# Reshaping an antibody Fv against a helix-turn-helix protein

A glycine, with no side chain to shield its backbone, sits in a short loop between two helices of the target, a helix-turn-helix domain-containing protein from Bacillaceae. The starting antibody Fv straddles that loop. Every structure and outcome here is computed, not measured.

Target: MTKFVFANVDELREFMDKEVITTSEAIEIIGCSRQNLKQLVDHKTLNPIKSTNRDRLFLRKDIEGYKKKR

Starting design: VH: EVQLVESGGGLVQPGGSLRLSCAASGLTVSDYSMRWVRQAPGKGLEWVSLINAVGQIFYADSVKGRFIISRHNSKNILYLQMNSLRAEDTAVYFCARAGRYLALSVWGQGTAVTVSA VL: DIQLTQSPSFLSASVGDRVTITCRASQGIEKDLAWYQQKPGRAPKLLIYAASKLQSGVPSRFSGSGSGTVFTLTISSLQPEDFATYYCQQSYSDYTTFGQGTKLEIK

Here is the predicted structure of the unmutated complex.
Amino acid sequence: MTKFVFANVDELREFMDKEVITTSEAIEIIGCSRQNLKQLVDHKTLNPIKSTNRDRLFLRKDIEGYKKKR
Amino acid sequence: EVQLVESGGGLVQPGGSLRLSCAASGLTVSDYSMRWVRQAPGKGLEWVSLINAVGQIFYADSVKGRFIISRHNSKNILYLQMNSLRAEDTAVYFCARAGRYLALSVWGQGTAVTVSA
Amino acid sequence: DIQLTQSPSFLSASVGDRVTITCRASQGIEKDLAWYQQKPGRAPKLLIYAASKLQSGVPSRFSGSGSGTVFTLTISSLQPEDFATYYCQQSYSDYTTFGQGTKLEIK
């Protein structure tokens, strides 16, 4: 399990801005359809760090890691 | 400047084979979802195949089992190998790159394929 | 398979007119819809992505709206260079599809 430590709220804000991405950003990085991304999440191949009624949030490194595995 | 240039079209007999190439500049083909889209004379646009950034490949039912999409990463070229060609495969074939929301933001000029006895 | 049906298939209008083209999807596709313009002998050109977002370099007289199953493309004041065929396309599934097209003629 990766541990994240922030010295203050500004570091957390910067992390959220750079390292946390939306479903639409994940789709663009992977190049998969929204339907396909939903299947990857449902099957636990990708795990969002937070889900809401309107979107899922992912760590960029998880999405980039999936892209690298091919 | 981002550019896609198709080549390899021509006249071929039914049952024959042809390989289309799409040379890319200003973009790395392996980073994007890349598409082949065709248009028969006087007809609309028809998606043919795609290969995405993680190497997943999809085909339209009309070409599945006969066409093979691939890419050569170091040459930065997308290919479409077309086998067992039929008259209904006659079309201009476009190469395209998906961008935001997988909309096709970059297109080549197309290469014409005619399948005729 | 997600089917897209455009209406009308053919449209004739005058310069300056407001023109609306509709695309209907056979199932919900959220906002994963794009609009393209194609002139004879040329590759399609992306106009609108994400149902309503204007592609860079596209005139502001073009706009898109809709979500789910019904989408529209609007040209607010038709210009002579807008003579073309217009296509919608869904990217919600990997088996992506285009509408059948709408041919726009300028009177």
């Amino acid at each position: 399990m990766t541990k994240f430590v922030f010295a203050n709220v500004d570091e957390l804000r910067e992390f959220m801005d750079k390292e946390v991405i939306t479903t639409s950003e994940a789709i663009e990085i992977i190049g998969c359809s929204r339907q396909n991304l939903k299947q990857l999440v449902d099957h636990k191949t990708l795990n969002p760090i937070k889900s809401t009624n309107r979107d899922r949030l992912f760590l960029r490194k998880d999405i980039e890691g999936y892209k690298k595995k091919r | 400047e981002v550019q896609l240039v198709e080549s390899g079209g021509g006249l071929v007999q039914p049952g024959g084979s042809l390989r289309l190439s799409c040379a890319a500049s200003g973009l790395t083909v392996s980073d994007y979802s890349m598409r082949w889209v065709r248009q028969a004379p006087g007809k609309g646009l028809e998606w043919v195949s795609l290969i995405n950034a993680v190497g997943q490949i999809f085909y339209a039912d009309s070409v599945k089992g006969r066409f093979i999409i691939s890419r050569h990463n170091s040459k930065n070229i997308l290919y479409l190998q077309m086998n067992s060609l039929r008259a209904e495969d006659t079309a201009v074939y476009f190469c395209a790159r998906a961008g935001r929301y997988l909309a096709l933001s970059v297109w080549g000029q197309g290469t014409a394929v005619t399948v005729s006895a | 398979d997600i089917q897209l049906t455009q209406s009308p298939s053919f449209l004739s209008a005058s310069v300056g007119d407001r023109v609306t083209i509709t695309c209907r999807a056979s199932q919900g596709i959220e906002k994963d819809l794009a609009w393209y313009q194609q002139k004879p002998g040329r590759a399609p050109k992306l106009l609108i992505y994400a149902a309503s977002k204007l592609q860079s370099g596209v005139p502001s007289r073009f706009s898109g709206s809709g979500s789910g199953t019904v989408f529209t493309l609007t040209i607010s004041s038709l210009q002579p260079e807008d003579f073309a065929t217009y296509y919608c396309q869904q990217s919600y599934s990997d088996y992506t599809t285009f509408g059948q097209g709408t041919k726009l003629e300028i009177k």

Numbering is sequential along each chain. Binder residues are marked heavy-chain or light-chain, and each design is compared with the baseline, the best design so far.

## Heavy-chain N52S

Heavy-chain Asn52, in CDR-H2, rests against target Gly31. For the N52S variant, we'd expect much weaker binding than the baseline's. No reliable complex emerges, perhaps because serine is too short to support the loop. Asparagine stays.

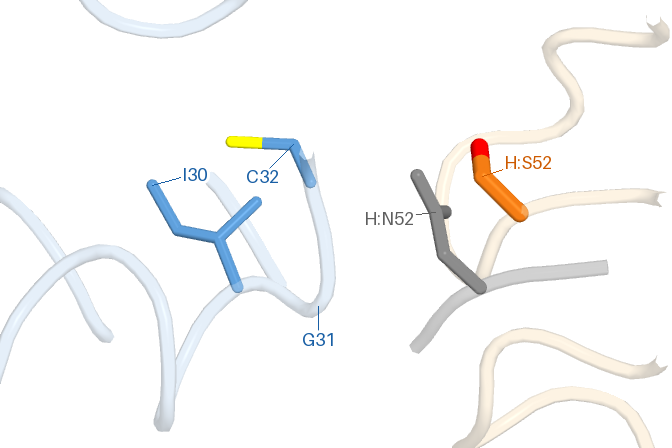
Heavy-chain N52S near target Ile30, Gly31 and Cys32, with the old side chain gray, the new one orange and target residues blue. The close-ups each come from a single predicted structure, whose polar contacts are dashed; the description keeps to bonds found in a majority of the models.

## Heavy-chain Y101W

Heavy-chain Tyr101, in CDR-H3, lies against target Ser24 and hydrogen-bonds to it. What Y101W does is sharply reduce predicted binding, and it is dropped. The Fv finds no dependable placement, possibly because the larger indole has too little room.

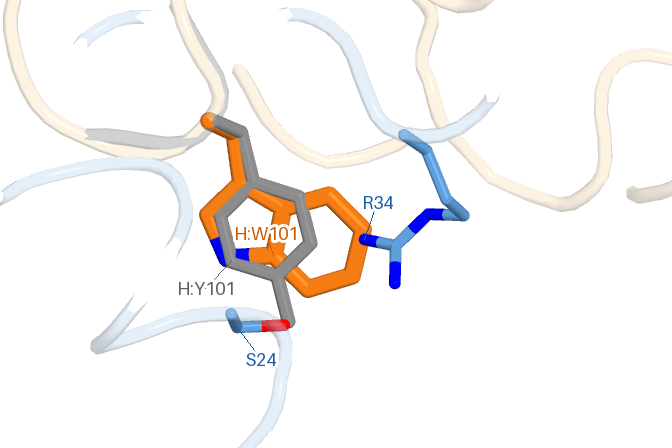
Heavy-chain Y101W overlaid on the baseline pose, with target Ser24 and Arg34.

## Heavy-chain S30E and R100E, light-chain Y92F

Heavy-chain Ser30 has no lasting contact, and heavy-chain Arg100 grazes target Glu28. Light-chain Tyr92, in CDR-L3, lies on target Arg34 and Gln35, pairs backbones with Gln35 and hydrogen-bonds to Lys38. After these swaps, the Fv is predicted to bind far more loosely, so none is kept. The pose is uncertain. An acid near target Glu28 and the missing tyrosine hydroxyl are both suspects.

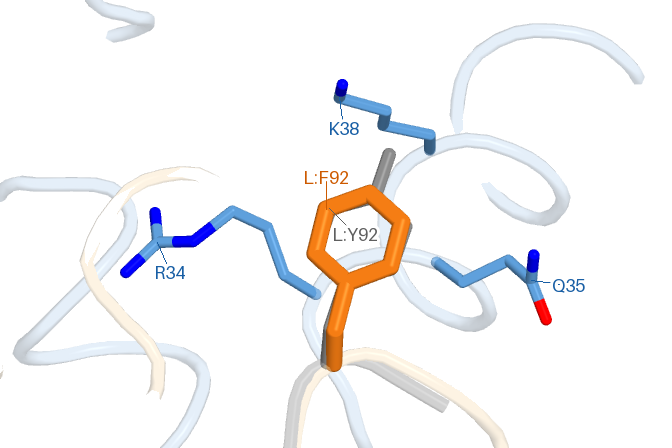
Light-chain Y92F overlaid on the baseline pose, with target Arg34, Gln35 and Lys38.

## Heavy-chain V54I

Heavy-chain Val54, in CDR-H2, nestles against target Ile30, Tyr66 and Lys67. V54I leaves the Fv a stronger predicted binder and becomes the baseline. Isoleucine keeps those contacts and reaches target Arg70, adding packing and a backbone hydrogen bond. Its extra carbon probably fills the patch better while preserving valine's beta-branched shape.

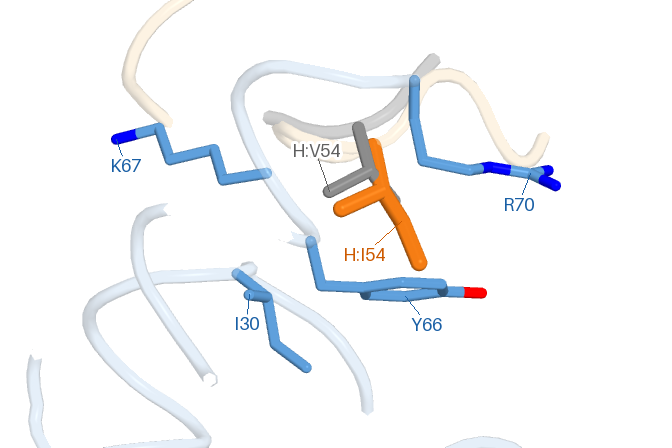
Heavy-chain V54I among target Ile30, Tyr66, Lys67 and Arg70.

## Heavy-chain I54E

Heavy-chain Ile54 now touches target Ile30, Tyr66, Lys67 and Arg70. With I54E, we'd expect binding to fall far below the baseline's. No credible pose remains. Despite the basic neighbors, the patch apparently wants a nonpolar group, and isoleucine stays.

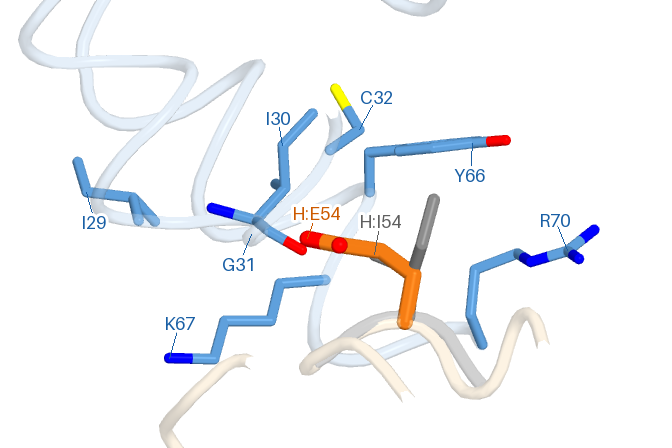
Heavy-chain I54E overlaid on the baseline pose, with target Ile30, Tyr66, Lys67 and Arg70.

## Heavy-chain D31Y

Heavy-chain Asp31, in CDR-H1, holds target Lys67 through a salt bridge and a backbone hydrogen bond. What D31Y does is reduce predicted binding, and it is set aside. The backbone bond survives, but the salt bridge goes, as does light-chain Asp94's hydrogen bond to target Asn36. In this setting, the ring seems to offer nothing in exchange.

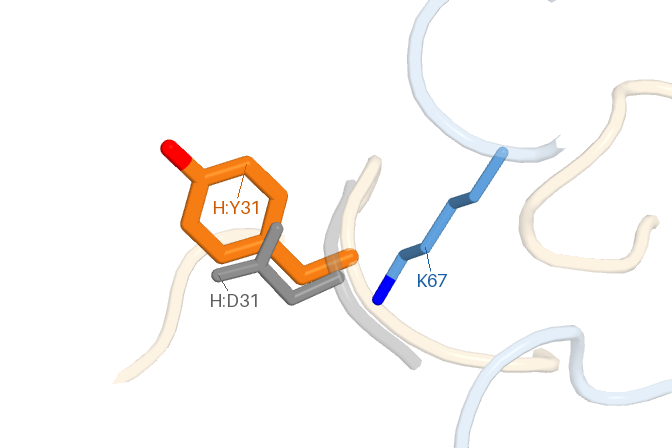
Heavy-chain D31Y beside target Lys67.

## Heavy-chain I54L

Heavy-chain Ile54 packs into its patch and bonds to target Arg70 through its backbone. After I54L, the Fv is expected to bind much more loosely, so the baseline stands. Leucine loses that bond and the contact with target Lys67. Heavy-chain Leu102 picks up target Ser33, but heavy-chain Ser33 and Asn52 leave target Gly31, and heavy-chain Ala53 loses its backbone bond to target Ile30. Moving the branch one carbon outward appears to unseat the neighbors.

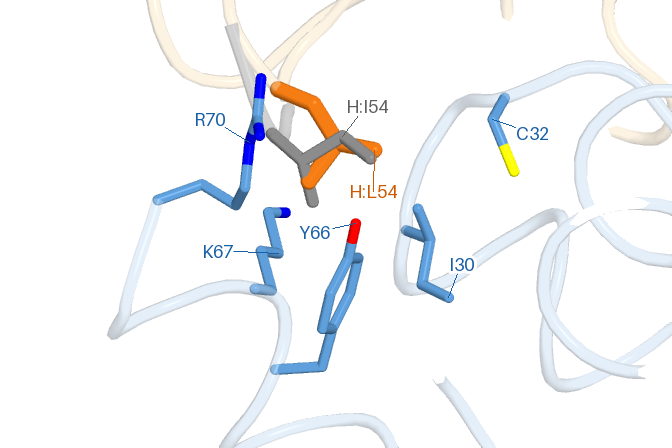
Heavy-chain I54L with target Ile30, Tyr66, Lys67 and Arg70.

## Heavy-chain I54N and F58Q, light-chain Y92D

Heavy-chain Ile54 fills its patch, heavy-chain Phe58 brushes target Asn36, and light-chain Tyr92 covers target Arg34 and Gln35. These swaps leave a far weaker predicted binder and are discarded. No trustworthy complex forms. Each trades a hydrophobic or aromatic group for a polar one, and their effects cannot be separated.

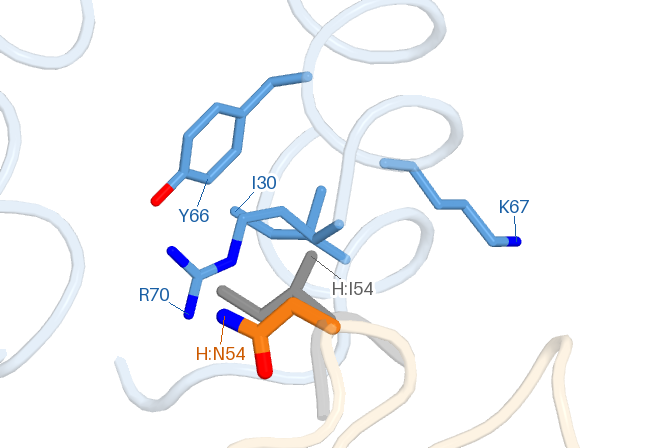
Heavy-chain I54N overlaid on the baseline pose, with target Ile30, Tyr66, Lys67 and Arg70.

## Heavy-chain N52F

Heavy-chain Asn52 still sits on target Gly31. For N52F, we'd expect much weaker binding, and asparagine is retained. The placement is unreliable. Since serine also fares badly, this spot probably needs a polar side chain of about asparagine's size.

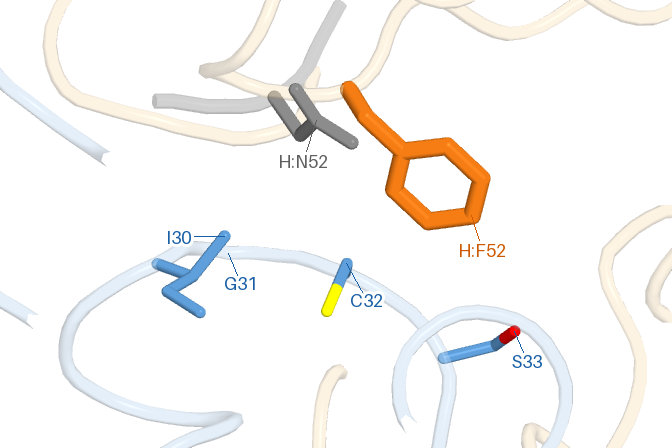
Heavy-chain N52F beside target Ile30, Gly31, Cys32 and Ser33.

## Heavy-chain D31Y, S33N and A53G

Heavy-chain Asp31 forms its salt bridge with target Lys67, and heavy-chain Ser33 touches target Gly31. Heavy-chain Ala53 contacts target Ile30 and Lys67, pairing backbones with Ile30. What the trio does is boost predicted binding, making it the baseline.

Heavy-chain Gly53 pairs backbones with target Gly31 and also bonds to Lys67. Heavy-chain Asn33 hydrogen-bonds to target Gly31's backbone, and heavy-chain Tyr31 packs on target Lys67. Heavy-chain Asn52 shifts from target Gly31 to Cys32, which heavy-chain Leu102 also reaches. Heavy-chain Ile54 lets go of target Lys67, and light-chain Asp94 loses its bond to target Ser33's backbone.

Removing the methyl may let the backbones nest more closely, but no single swap can take the credit. D31Y alone lowers predicted binding, so context matters.

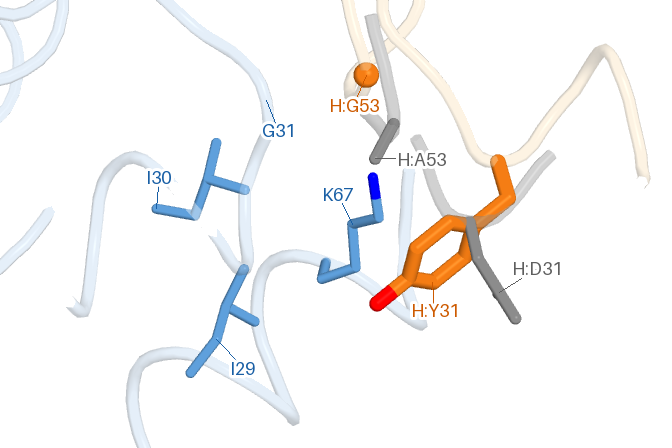
Heavy-chain A53G and D31Y with target Ile29, Ile30, Gly31 and Lys67.

## Heavy-chain R100Y

Heavy-chain Arg100, in CDR-H3, now leans on target Glu28. After R100Y, the Fv is predicted to bind more loosely, so arginine stays. Tyrosine keeps the packing, and the contacts alone don't explain the drop. Losing a positive charge beside an acid may contribute.

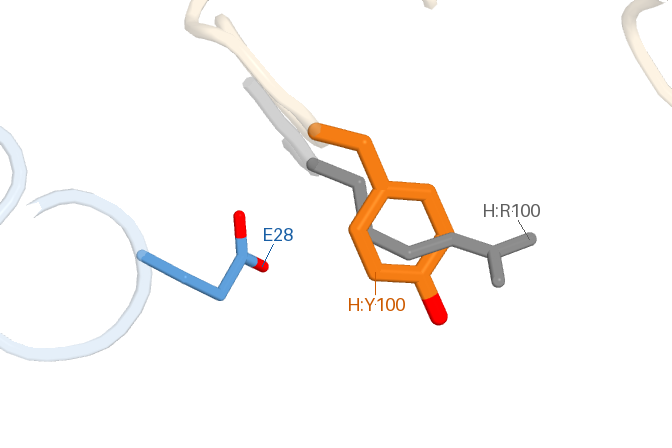
Heavy-chain R100Y beside target Glu28.

## Light-chain Y95H

Light-chain Tyr95, in CDR-L3, has no consistent target contact. Y95H leaves the Fv an about equally good predicted binder and is not adopted. Histidine makes no lasting contact either, which fits the neutral result.

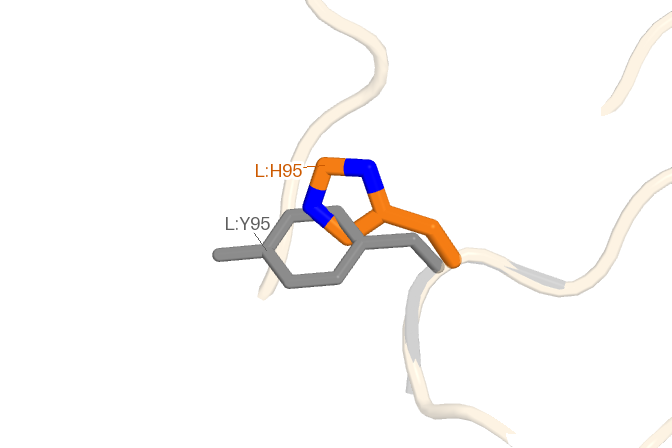
Light-chain Y95H, with no target residue near enough to draw.

## Heavy-chain Y31W and L102Y, light-chain D32E

Heavy-chain Tyr31 holds target Lys67, and heavy-chain Leu102 covers target Ile27, Gly31, Cys32 and Ser33. Light-chain Asp32 forms a salt bridge with target Arg34. For this variant, we'd expect far weaker binding, and the baseline holds. The complex cannot be placed with confidence. All three side chains grow, so crowding is plausible, though its source is unclear.

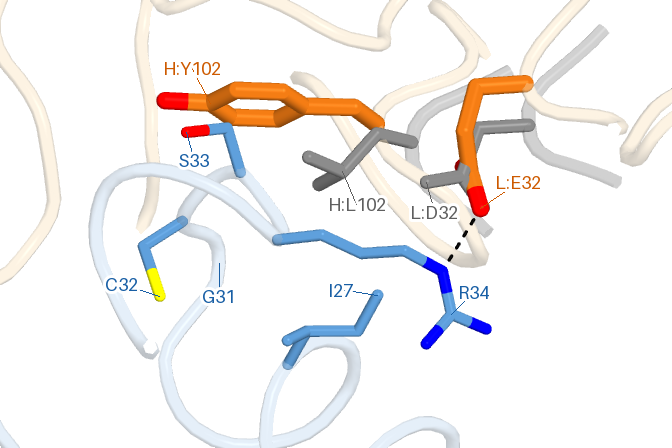
Heavy-chain L102Y and light-chain D32E with target Ile27, Gly31, Cys32, Ser33 and Arg34.

## Heavy-chain Y31L and L102H, light-chain Y92R

Heavy-chain Tyr31 lies on target Lys67, heavy-chain Leu102 on the target loop, and light-chain Tyr92 along target Arg34, Gln35 and Lys38. What these swaps do is greatly reduce predicted binding, and none carries forward. No convincing pose results. The new arginine may be repelled by the basic helix, but either other swap could be responsible.

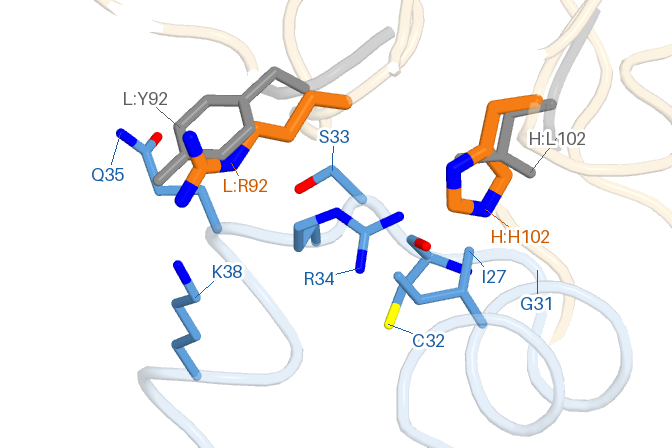
Heavy-chain L102H and light-chain Y92R overlaid on the baseline pose, with target Ile27, Gly31, Arg34, Gln35 and Lys38.

## Heavy-chain G53A

Heavy-chain Gly53 makes backbone hydrogen bonds with target Gly31 and Lys67. After G53A, the Fv is expected to bind much more loosely, so glycine stays. Alanine only skims the target and loses both bonds. Heavy-chain Tyr31, Asn52 and Leu102 lose packing on target Lys67, Cys32 and Ile27, respectively. This isolates glycine's value in the current baseline, where even a methyl seems to prop the surfaces apart.

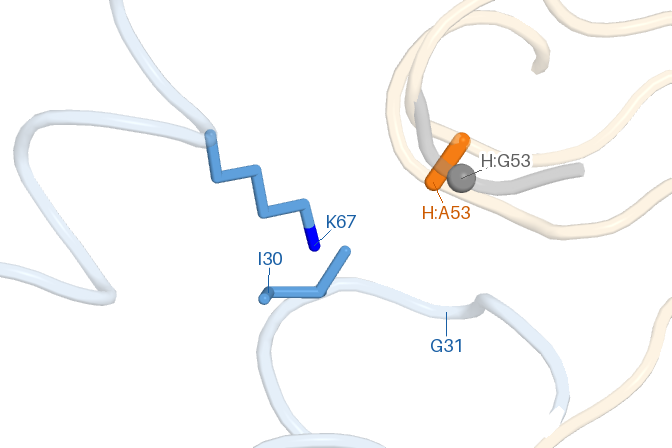
Heavy-chain G53A near target Ile30, Gly31 and Lys67.

## Heavy-chain R100H

Heavy-chain Arg100 rests on target Glu28. R100H leaves predicted binding about where it was, and arginine is kept. Histidine retains the packing and adds a hydrogen bond to that glutamate. The bond, which tyrosine does not form, may offset the reduced charge.

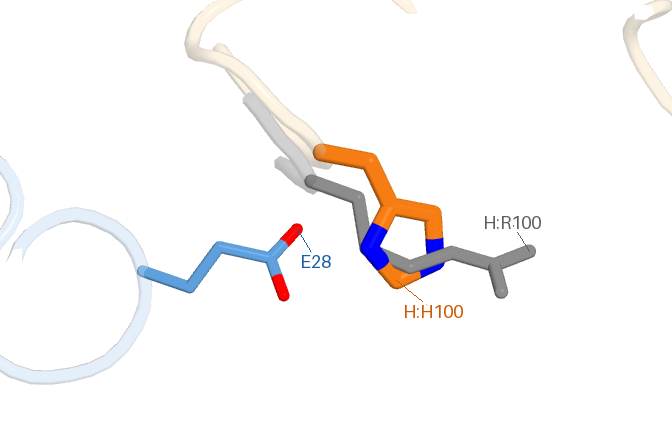
Heavy-chain R100H beside target Glu28.

## Heavy-chain Y31D and G53A, light-chain Y95A

Heavy-chain Tyr31 and Gly53 both bond to target Lys67, with Gly53 also engaging target Gly31. Light-chain Tyr95 makes no steady contact. For this variant, we'd expect far weaker binding, and it is dropped. Heavy-chain Asp31 and Ala53 merely graze the target, and the earlier salt bridge does not return. Contacts with target Cys32, Ile27 and Asn36 are also lost. G53A alone could account for a large fall.

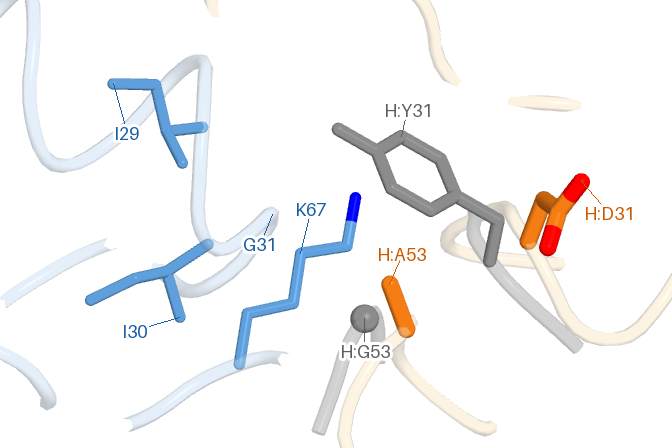
Heavy-chain G53A and Y31D with target Ile29, Ile30, Gly31 and Lys67.

## Heavy-chain Y101G

Heavy-chain Tyr101 still touches target Ser24, though without its original hydrogen bond. What Y101G does is boost predicted binding, and it becomes the baseline. Glycine gives up that contact and makes a backbone hydrogen bond to target Glu28, while light-chain Asp94 loses packing on target Asn36. Together with the tryptophan result, this suggests that bulk here hinders CDR-H3's approach.

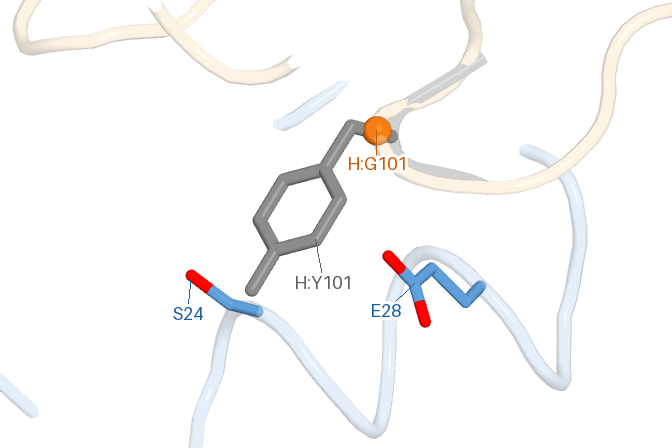
Heavy-chain Y101G with target Ser24 and Glu28.

## The resulting design

The best design overall carries heavy-chain D31Y, S33N, A53G, V54I and Y101G. It has a confidently modelled interface and is predicted to bind far better than the starting Fv.

Final design: VH: EVQLVESGGGLVQPGGSLRLSCAASGLTVSYYNMRWVRQAPGKGLEWVSLINGIGQIFYADSVKGRFIISRHNSKNILYLQMNSLRAEDTAVYFCARAGRGLALSVWGQGTAVTVSA VL: DIQLTQSPSFLSASVGDRVTITCRASQGIEKDLAWYQQKPGRAPKLLIYAASKLQSGVPSRFSGSGSGTVFTLTISSLQPEDFATYYCQQSYSDYTTFGQGTKLEIK

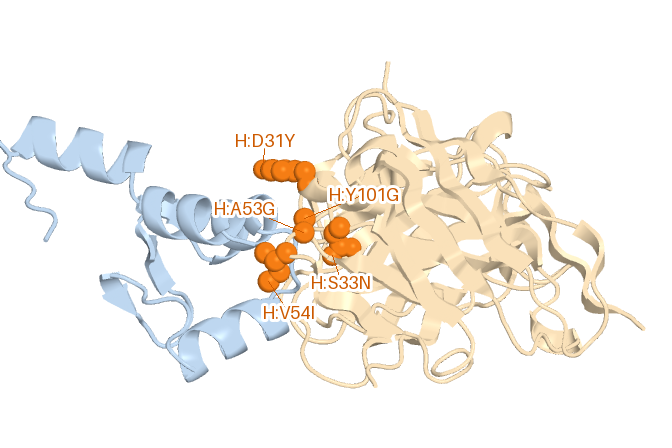
The whole final complex, target pale blue and binder pale orange, with side chains changed from the start as orange spheres.

## What this target wants

The predictions favor a close backbone fit around target Gly31 and Cys32, with glycine at heavy-chain 53 and asparagine at heavy-chain 52. Heavy-chain Asn33, Tyr31 and Leu102 complete that fit, although their individual contributions remain unproven. The patch formed by target Ile30, Tyr66 and Arg70 prefers a beta-branched hydrophobe at heavy-chain 54, ideally isoleucine. Near target Glu28, arginine or histidine suits heavy-chain 100, and glycine suits heavy-chain 101.

On the other side, light-chain Glu30 and Asp32 form salt bridges with target Arg34, and light-chain Glu30 also reaches target Lys38. Light-chain Tyr92 covers target Arg34 and Gln35. Light-chain Asp94 hydrogen-bonds to target Ser33 and Asn36, the latter shared with heavy-chain Gln56. These are sensible to keep, though none is tested alone.

In the heavy chain, the predictions argue against serine or phenylalanine at 52, restoring alanine at 53, leucine or glutamate at 54, tyrosine at 100 and tryptophan at 101.